The surface that this nanobody (VHH) covers on its target, a CRM domain-containing protein, is formed mainly by a loop running into a strand and by the face of a neighbouring helix. It combines hydrophobic side chains, accessible backbone groups and charges of both signs. All structures and outcomes described here are computed predictions, and no binding has been measured.

Target sequence: MLTGKQKRFLRAEAHHLTPIFQVGKGGVNENMITQIKEALEVRELIKVAILQNNNDDKHQVAEDLAAGAGAELVQLIGHTVVLYKESRENKTIKLP

Starting binder sequence: QVQLVESGGGLVQAGGSLRLSCAASGSTISGYIMGWYRQAPGKQRELVAVIFGKGRTYYADSVEGRSTISSDNAKNTVYLQLSSLKPEDTAVYYCNAQRIKYTPRGGEYDYWGQGTQVTVSS

The two are predicted to dock like this:
């Protein structure tokens, strides 16, 4: 579990990230979750965009992404989700 | 600093194909998540394709099955092959590089090219 201080740190670091995944009208699916898991193992902190053509509740989308990937939900702001997961083999981010 | 230069855009008829190139300098692309994004007039920039790690790719639904992203580390270049082009693919296509490793001192993780125009006529 991330502390409040750790979440604020990750949010600041994520501010300039460009999304590398998108959730559209098809919603969250198993293939996307698998790819997100792989990306988190490489990078640890990623951003996912929720497209305007997605009709799902964005809070539910964010929770589904985090739960599916076994990741921490760092932030949902606007239509952007920030996820964190400590890498098993490529640890890079040093949390406060 | 990484510099990215896109090329290969142009005017093409619907159903045609184009290969976009993104030449990188200043650093090797192997340290970056490389991606293609596009922006049509009056619309927000959207993801097209990303390549991260050897063999790992992600495609937006709108281009899945009609696009291929690939890299050539020896030439320090990333490619986007687009086929079965449609008028709605008309946009400026941008190359993006995001540093894989977090570096507290380096604050810059995100580099963009100037873009290349793709116009698909009906």
């Amino acid at each position: 579990m991330l502390t409040g201080k750790q979440k604020r740190f990750l949010r600041a670091e994520a501010h300039h990230l460009t999304p590398i995944f998108q959730v559209g009208k098809g919603g969250v699916n198993e293939n996307m979750i698998t790819q997100i898991k792989e990306a988190l193992e490489v990078r640890e902190l990623i951003k996912v965009a929720i497209l305007q053509n997605n009709n799902d509740d964005k809070h539910q989308v964010a929770e589904d992404l985090a739960a599916g990937a076994g990741a921490e939900l760092v932030q949902l702001i606007g239509h952007t989700v920030v996820l964190y997961k400590e890498s098993r083999e490529n640890k890079t981010i040093k949390l406060p | 600093q990484v510099q990215l230069v896109e090329s290969g855009g142009g005017l093409v008829q619907a159903g045609g194909s184009l290969r976009l190139s993104c030449a990188a300098s200043g650093s090797t692309i192997s340290g970056y998540i490389m991606g293609w994004y596009r922006q049509a007039p009056g619309k927000q920039r959207e993801l097209v394709a990303v390549i991260f790690g050897k063999g790992r790719t992600y495609y937006a639904d709108s281009v899945e099955g009609r696009s291929t992203i690939s890299s050539d580390n020896a030439k320090n270049t990333v490619y986007l092959q687009l086929s079965s082009l449609k008028p709605e693919d008309t946009a400026v296509y941008y190359c993006n590089a995001q540093r894989i490793k977090y570096t507290p001192r380096g604050g810059e993780y995100d580099y963009w090219g100037q873009g290349t125009q793709v116009t698909v006529s009906s």

Residues are numbered sequentially along each chain, not by an antibody scheme. Each variant is made from, and compared with, the best design so far, called the incumbent.

Variant 1 combines Ile33Leu in the binder's CDR1 with Arg56Lys in CDR2. Ile33 rests against target Ile20 and Arg43, and Arg56 against target Glu38 on the helix. The pair is predicted to improve binding, and both changes are carried forward. Leu33 keeps the same partners, while Lys56 adds a salt bridge to target Glu38. That charge pairing may outweigh the loss of a hydrogen bond between binder Tyr102 and target Glu13, although neither change is tested alone.

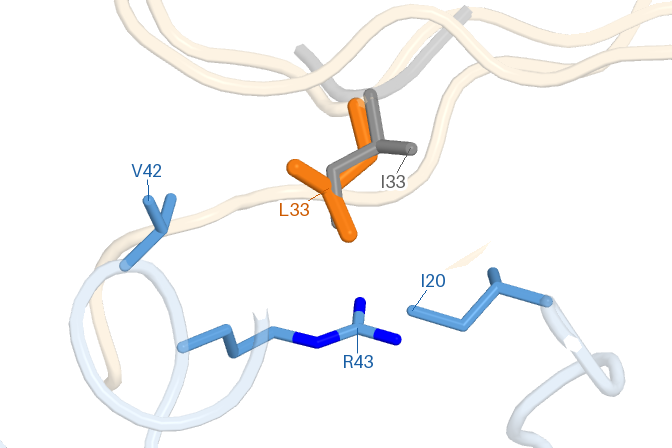
Ile33Leu beside target Ile20, Val42 and Arg43, with the old side chain in gray, the new one in orange and target residues in blue. Dashes in these pictures mark polar contacts in a single prediction; a bond that most other predictions lack is treated as absent in the text.

Variant 2 carries Tyr58Leu in CDR2 and Ile100Asp in CDR3. Tyr58 lies against target Phe21 and hydrogen-bonds to the backbone of target Gln22, while Ile100 contacts target Val42. Predicted binding is much weaker. Leu58 touches target Phe21 and Gln35 but has no hydroxyl for the backbone bond, and Asp100, a poor chemical match for valine, makes little contact. Binder Leu47 and Val50 also lose target Ile20, and binder Phe52 trades target Phe21 for Val42 and Arg43, suggesting a wider loosening around the strand.

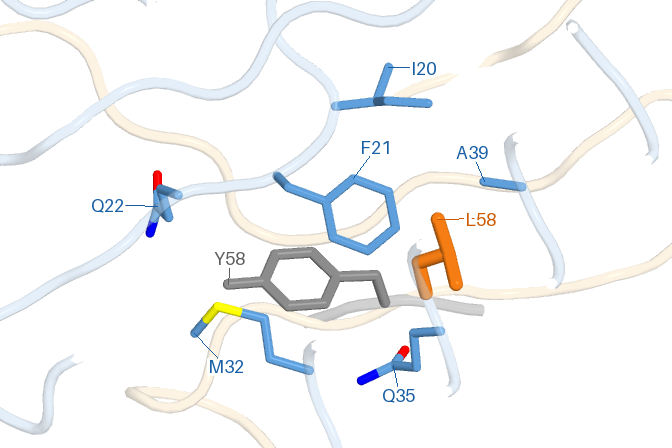
Tyr58Leu with target Phe21, Gln22 and Gln35.

Variant 3 introduces Phe52Tyr in CDR2 and Asp110Ser in CDR3. Phe52 sits against target Phe21, Glu38 and Ala39, and Asp110 hydrogen-bonds to target Thr18. This combination is predicted to be advantageous and becomes the incumbent. Tyr52 retains the ring contacts, reaches target Gln35 and hydrogen-bonds to target Glu38, whereas Ser110 only grazes target His16 and Thr18. The added hydroxyl is a plausible source of the gain, but removing the aspartate's charge could also contribute.

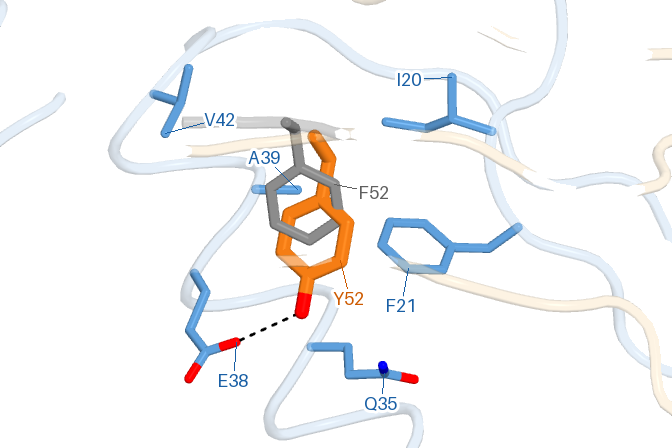
Phe52Tyr among target Phe21, Gln35, Glu38 and Ala39.

Variant 4 alters CDR2 with Val50Asn and Gly53Arg. Val50 makes hydrophobic contact with target Ile20, and Gly53 scarcely reaches target Val42. The changes are predicted to be severely damaging. Asn50 hydrogen-bonds to the backbone of target Ile20, Arg53 leans on target Val42, and binder Tyr109 meets target Leu17. Binder Tyr52, however, loses its hold on target Gln35 and Glu38, possibly because a bulky neighbour in place of glycine displaces it.

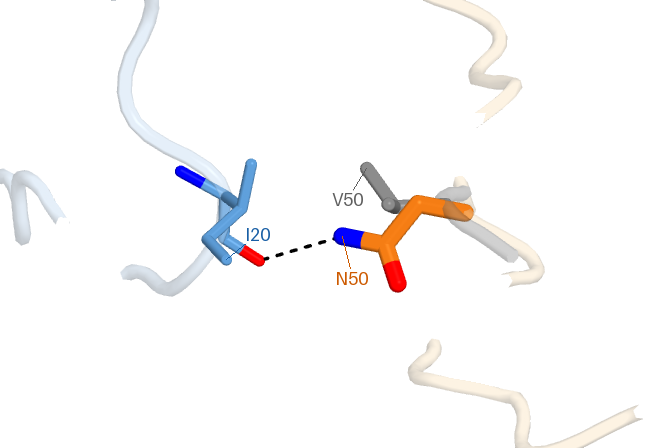
Val50Asn next to target Ile20.

Variant 5 removes hydroxyl groups through Tyr52Phe and, in CDR3, Tyr109Phe. Tyr52 hydrogen-bonds to target Glu38, and Tyr109 to target Glu13. Predicted binding is weaker, so the incumbent stands. Phe52 stays against target Phe21, Glu38 and Ala39 but gives up the hydrogen bond and the contact with target Gln35, and Phe109 hardly meets target Glu13. The lost polar bonds probably explain the decline, in shares that cannot be separated.

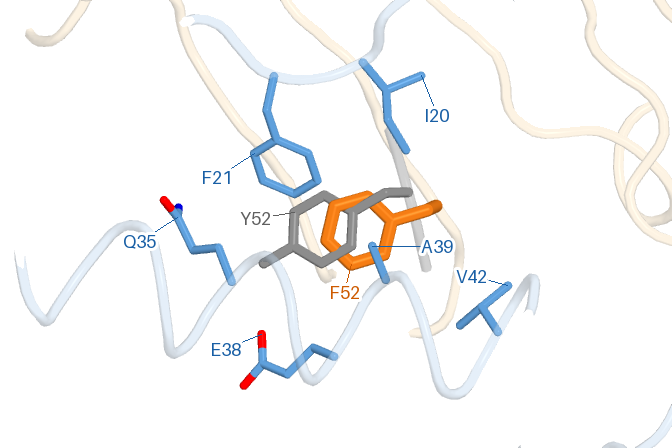
Tyr52Phe with target Phe21, Gln35, Glu38 and Ala39.

In variant 6, Tyr52Gln and Tyr58Asn put amides in place of rings that both touch target Phe21, with Tyr52 also lying along the helix. The variant is predicted to impair binding greatly. Gln52 retains only a glancing contact with target Ala39. Asn58 still touches target Phe21 and bonds to the target backbone at Ile20 instead of Gln22, while binder Tyr109 picks up target His16. Hydrogen-bonding ability alone seems unable to replace the breadth and reach of these rings.

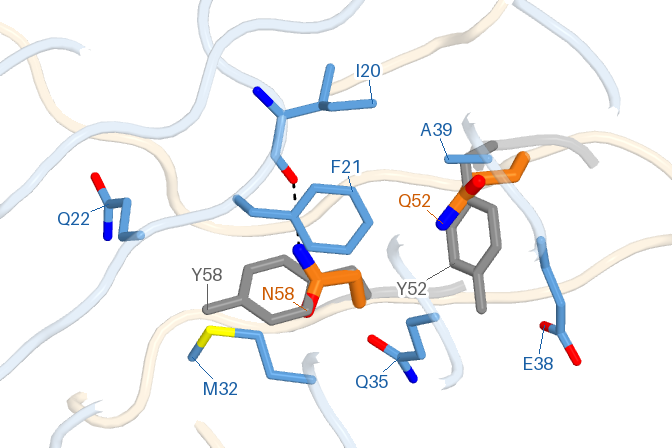
Tyr52Gln and Tyr58Asn with target Ile20, Phe21, Gln22, Glu38 and Ala39.

Variant 7 pairs Tyr52Asn with Arg99Gln in CDR3. Tyr52 spans target Phe21 and the helix, and Arg99 hydrogen-bonds through its backbone to target Arg43. Much weaker binding is predicted. The binder cannot be placed reliably, so its new contacts are unknown. Since glutamine could in principle keep a backbone bond, the missing ring is the likelier cause.

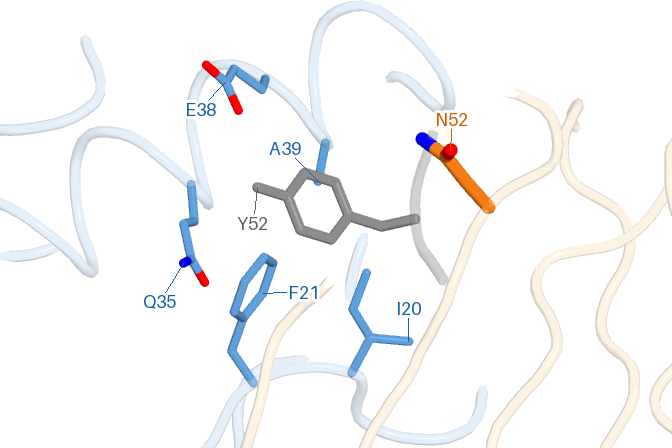
Tyr52Asn with target Phe21, Gln35, Glu38 and Ala39.

Variant 8 changes adjacent CDR2 residues through Thr57Arg and Tyr58Lys. The backbone of Thr57 bonds to target Gln35, and Tyr58 engages target Phe21 and Gln22. The pair is predicted to be highly damaging, and no dependable arrangement of the complex emerges. Long, flexible cations may fit poorly where a flat ring covers a phenylalanine.

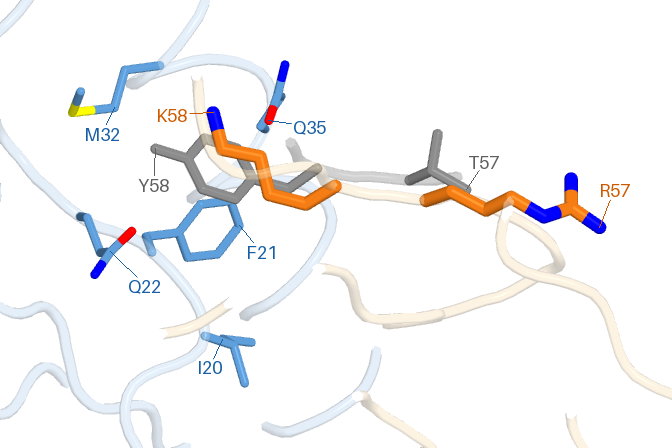
Thr57Arg and Tyr58Lys with target Phe21, Gln22 and Gln35.

Variant 9 alters CDR3 with Tyr102Leu and Tyr109Asp. Tyr102 contacts target Glu13, Leu45 and Ile93, and Tyr109 hydrogen-bonds to target Glu13. Predicted binding is stronger, and both changes enter the incumbent. Leu102 settles against target Leu17, Arg43 and Leu45, while Asp109 only brushes target Leu17. A compact aliphatic side chain may suit this leucine-lined patch, though the gain cannot be assigned to it alone. The tyrosines' contacts with target Glu13 appear dispensable in this setting.

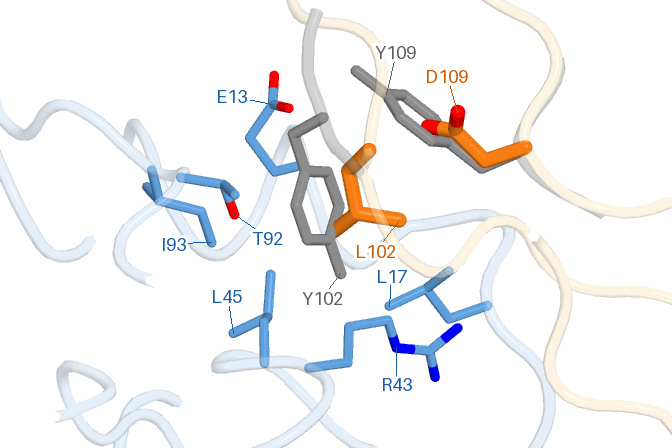
Tyr102Leu and Tyr109Asp with target Glu13, Leu17, Arg43, Leu45 and Ile93.

Variant 10 combines Tyr52Phe with Ser110Lys. Tyr52 bonds to target Glu38 from its seat between strand and helix, and Ser110 is at the fringe of target His16 and Thr18. The changes are predicted to impair binding substantially. Phe52 keeps target Glu38 and Ala39 as neighbours but loses the hydrogen bond along with target Phe21 and Gln35. Lys110 lies against target His16 and bonds to its backbone, which either fails to compensate or carries a cost of its own.

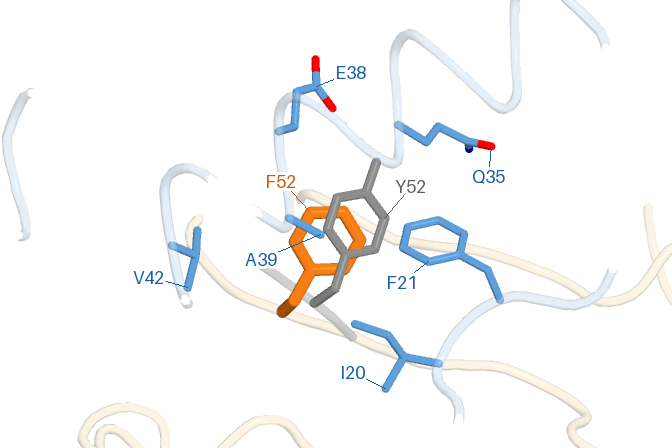
Tyr52Phe among target Phe21, Gln35, Glu38 and Ala39.

Variant 11 carries Gly53Met and, in CDR3, Gln98Ser. Gly53 is marginally in contact with target Val42, while Gln98 lies against target Thr18 and Arg43, hydrogen-bonding to the threonine's backbone and to the arginine. Predicted binding is far weaker, and the binder's position is uncertain. Serine is probably too short to bridge those partners, and methionine may crowd a site where glycine leaves room.

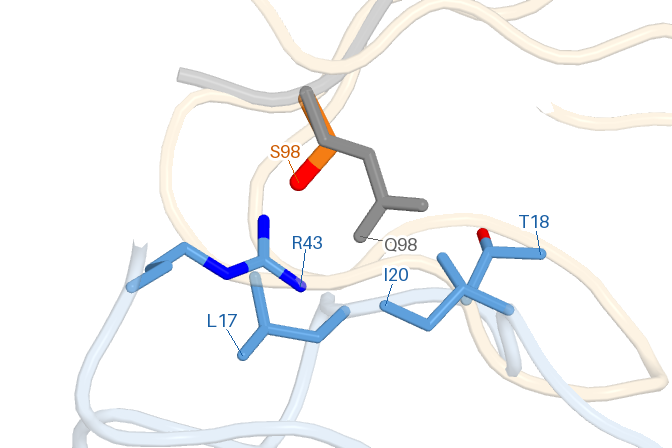
Gln98Ser, overlaid on the incumbent's pose, with target Thr18, Ile20 and Arg43.

Variant 12 introduces Tyr58Asp and Ile100Asp, replacing side chains that cover target Phe21 and Val42, respectively. It is predicted to be very damaging and yields no trustworthy binding geometry. Carboxylates are costly to strip of water, and these nonpolar partners would probably offer little in return.

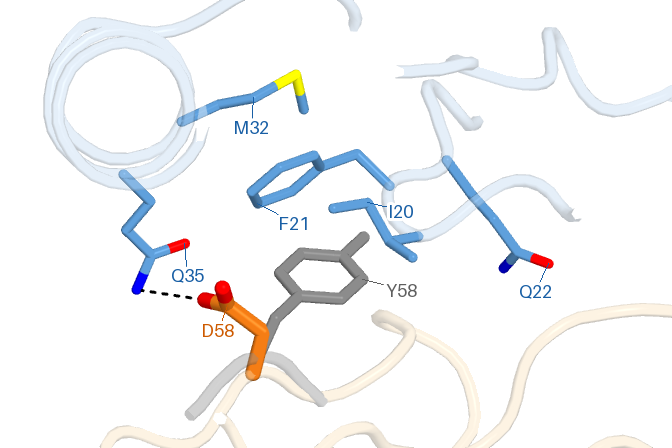
Tyr58Asp with target Phe21, Gln22 and Gln35.

Variant 13 exchanges lysines for amides through Lys56Asn and, in CDR3, Lys101Gln. Lys56 forms the salt bridge with target Glu38, and Lys101 rests on target Thr92. A large loss of binding is predicted, with the complex too uncertain for contacts to be read. Removing the positive charge beside target Glu38 is a reasonable explanation, although binder position 101 may matter too.

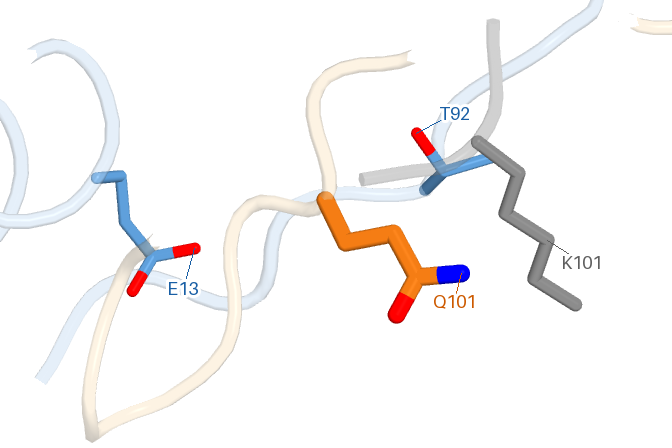
Lys101Gln, overlaid on the incumbent's pose, with target Glu13 and Thr92.

Variant 14 joins Tyr58Lys to Arg99Lys. Tyr58 holds the target strand at Phe21 and Gln22, and the backbone of Arg99 bonds to target Arg43. The variant is predicted to impair binding severely and has no well-defined placement. Arg99Lys preserves both charge and backbone chemistry, so suspicion falls mainly on the loss of the tyrosine.

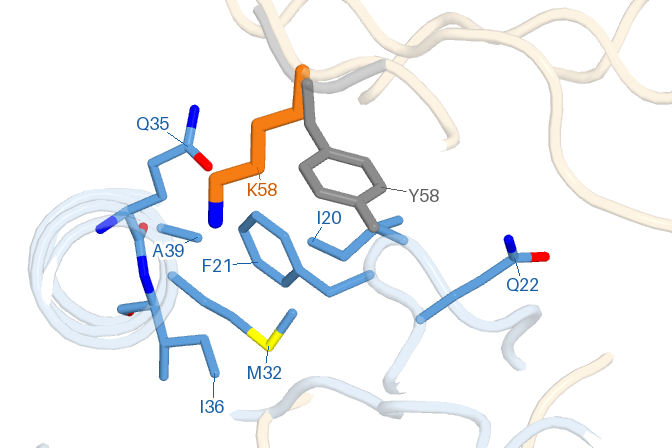
Tyr58Lys, overlaid on the incumbent's pose, with target Phe21, Gln22 and Gln35.

Variant 15 makes the changes Tyr58Val and Gln98Arg. Tyr58 contacts target Phe21 and Gln22, and Gln98 links target Thr18 and Arg43. Predicted binding is much weaker, and no reliable contacts can be assigned. Valine lacks the tyrosine's reach and hydroxyl, and the new arginine may be repelled by target Arg43.

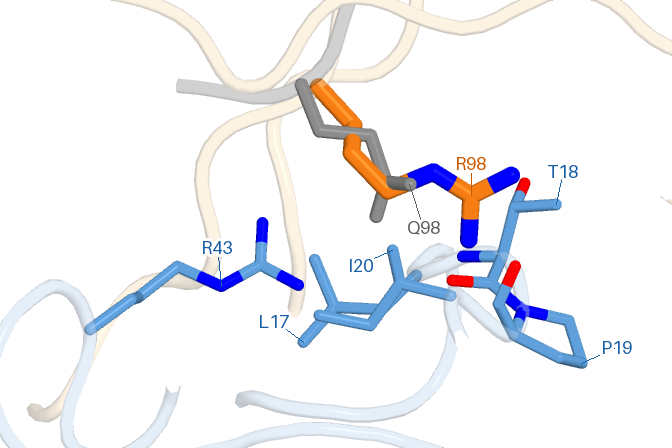
Gln98Arg, overlaid on the incumbent's pose, with target Thr18, Pro19 and Arg43.

Variant 16 combines Leu33Ile, a return to the starting residue, with Tyr52His. In the incumbent, Leu33 touches target Arg43, and Tyr52 touches target Phe21, Gln35, Glu38 and Ala39. The pair is predicted to be strongly damaging. Ile33 reaches target Ile20 as well as Arg43, but His52 keeps only target Ala39. Packing also lapses between binder Lys56 and target Glu38, and between binder Gln98 and target Arg43. The smaller, more polar ring seems unable to span strand and helix.

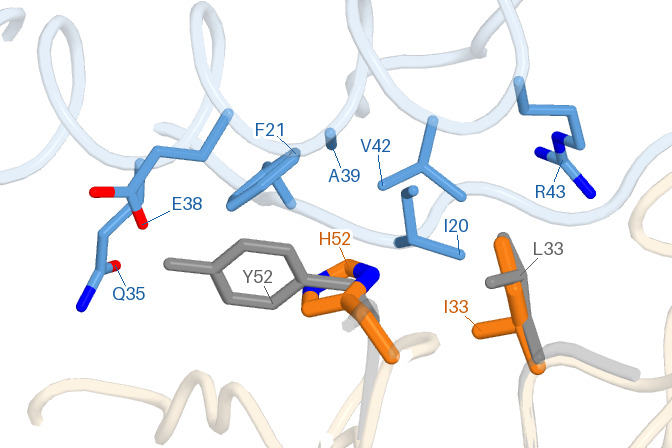
Leu33Ile and Tyr52His with target Ile20, Phe21, Glu38, Ala39 and Arg43.

Variant 17 carries Val50Pro and, in CDR3, Arg105Lys. Val50 sits on target Ile20, while Arg105 only skims target Glu13. Far weaker binding is predicted, without a credible model of the interface. Proline lacks a backbone NH and restricts the chain, so it may distort the binder strand leading into CDR2, a likelier cause than the conservative change at the periphery.

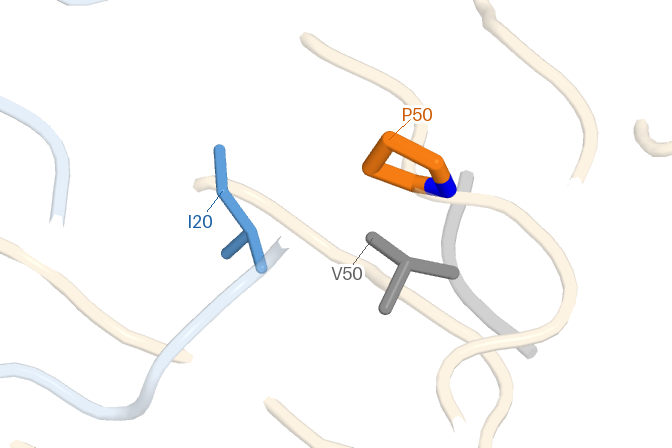
Val50Pro with target Ile20.

Variant 18 pairs Lys56Tyr with Tyr58Asp. Lys56 is salt-bridged to target Glu38, and Tyr58 engages target Phe21 and Gln22. The changes are predicted to impair binding greatly, and the binder's orientation is unresolved. Giving up a charge pair while putting a carboxylate beside a phenylalanine plausibly undermines the hold on both helix and strand.

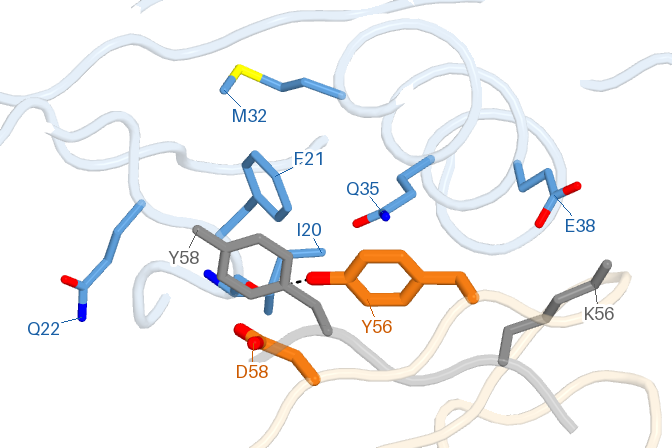
Lys56Tyr and Tyr58Asp with target Phe21, Gln22, Gln35 and Glu38.

The best design overall is variant 9, which carries Ile33Leu, Phe52Tyr, Arg56Lys, Tyr102Leu, Tyr109Asp and Asp110Ser. Its predicted binding is much stronger than that of the starting design, and its interface is modelled with confidence.

Final binder sequence: QVQLVESGGGLVQAGGSLRLSCAASGSTISGYLMGWYRQAPGKQRELVAVIYGKGKTYYADSVEGRSTISSDNAKNTVYLQLSSLKPEDTAVYYCNAQRIKLTPRGGEDSYWGQGTQVTVSS

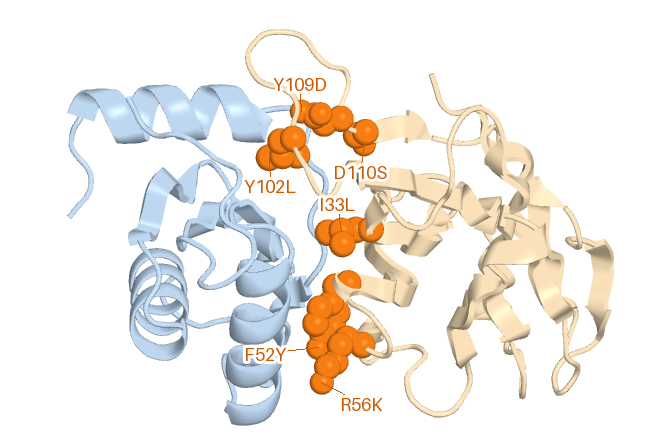
The whole final complex, with the target in pale blue, the binder in pale orange and side chains that differ from the start as orange spheres.

Against this target, the predictions favor a CDR2 with tyrosines at binder positions 52 and 58. Both rings lie against target Phe21, with Tyr52 hydrogen-bonding to target Glu38 and Tyr58 to the backbone of target Gln22. They also favor lysine at binder position 56 to pair with target Glu38, and glutamine at 98 to bridge target Thr18 and Arg43. Aliphatic side chains suit the surrounding positions: Leu33 against target Arg43, Val50 against target Ile20, Ile100 against target Val42, and Leu102 against target Leu17 and Leu45. Binder framework residues Tyr37, Leu47 and Trp112 cover the target from Thr18 to Gln22 but are never varied, while binder positions 109 and 110 appear to need little direct contact.

The predictions disfavor every replacement tried for binder Tyr52 or Tyr58, even phenylalanine at 52. They also argue against bulk at binder position 53, asparagine or proline at 50, loss of the positive charge at 56, serine or arginine at 98, and aspartate at 100. Because the changes always come in pairs, these preferences are inferences, best supported at positions 52 and 58, where the pattern recurs alongside many different accompanying changes.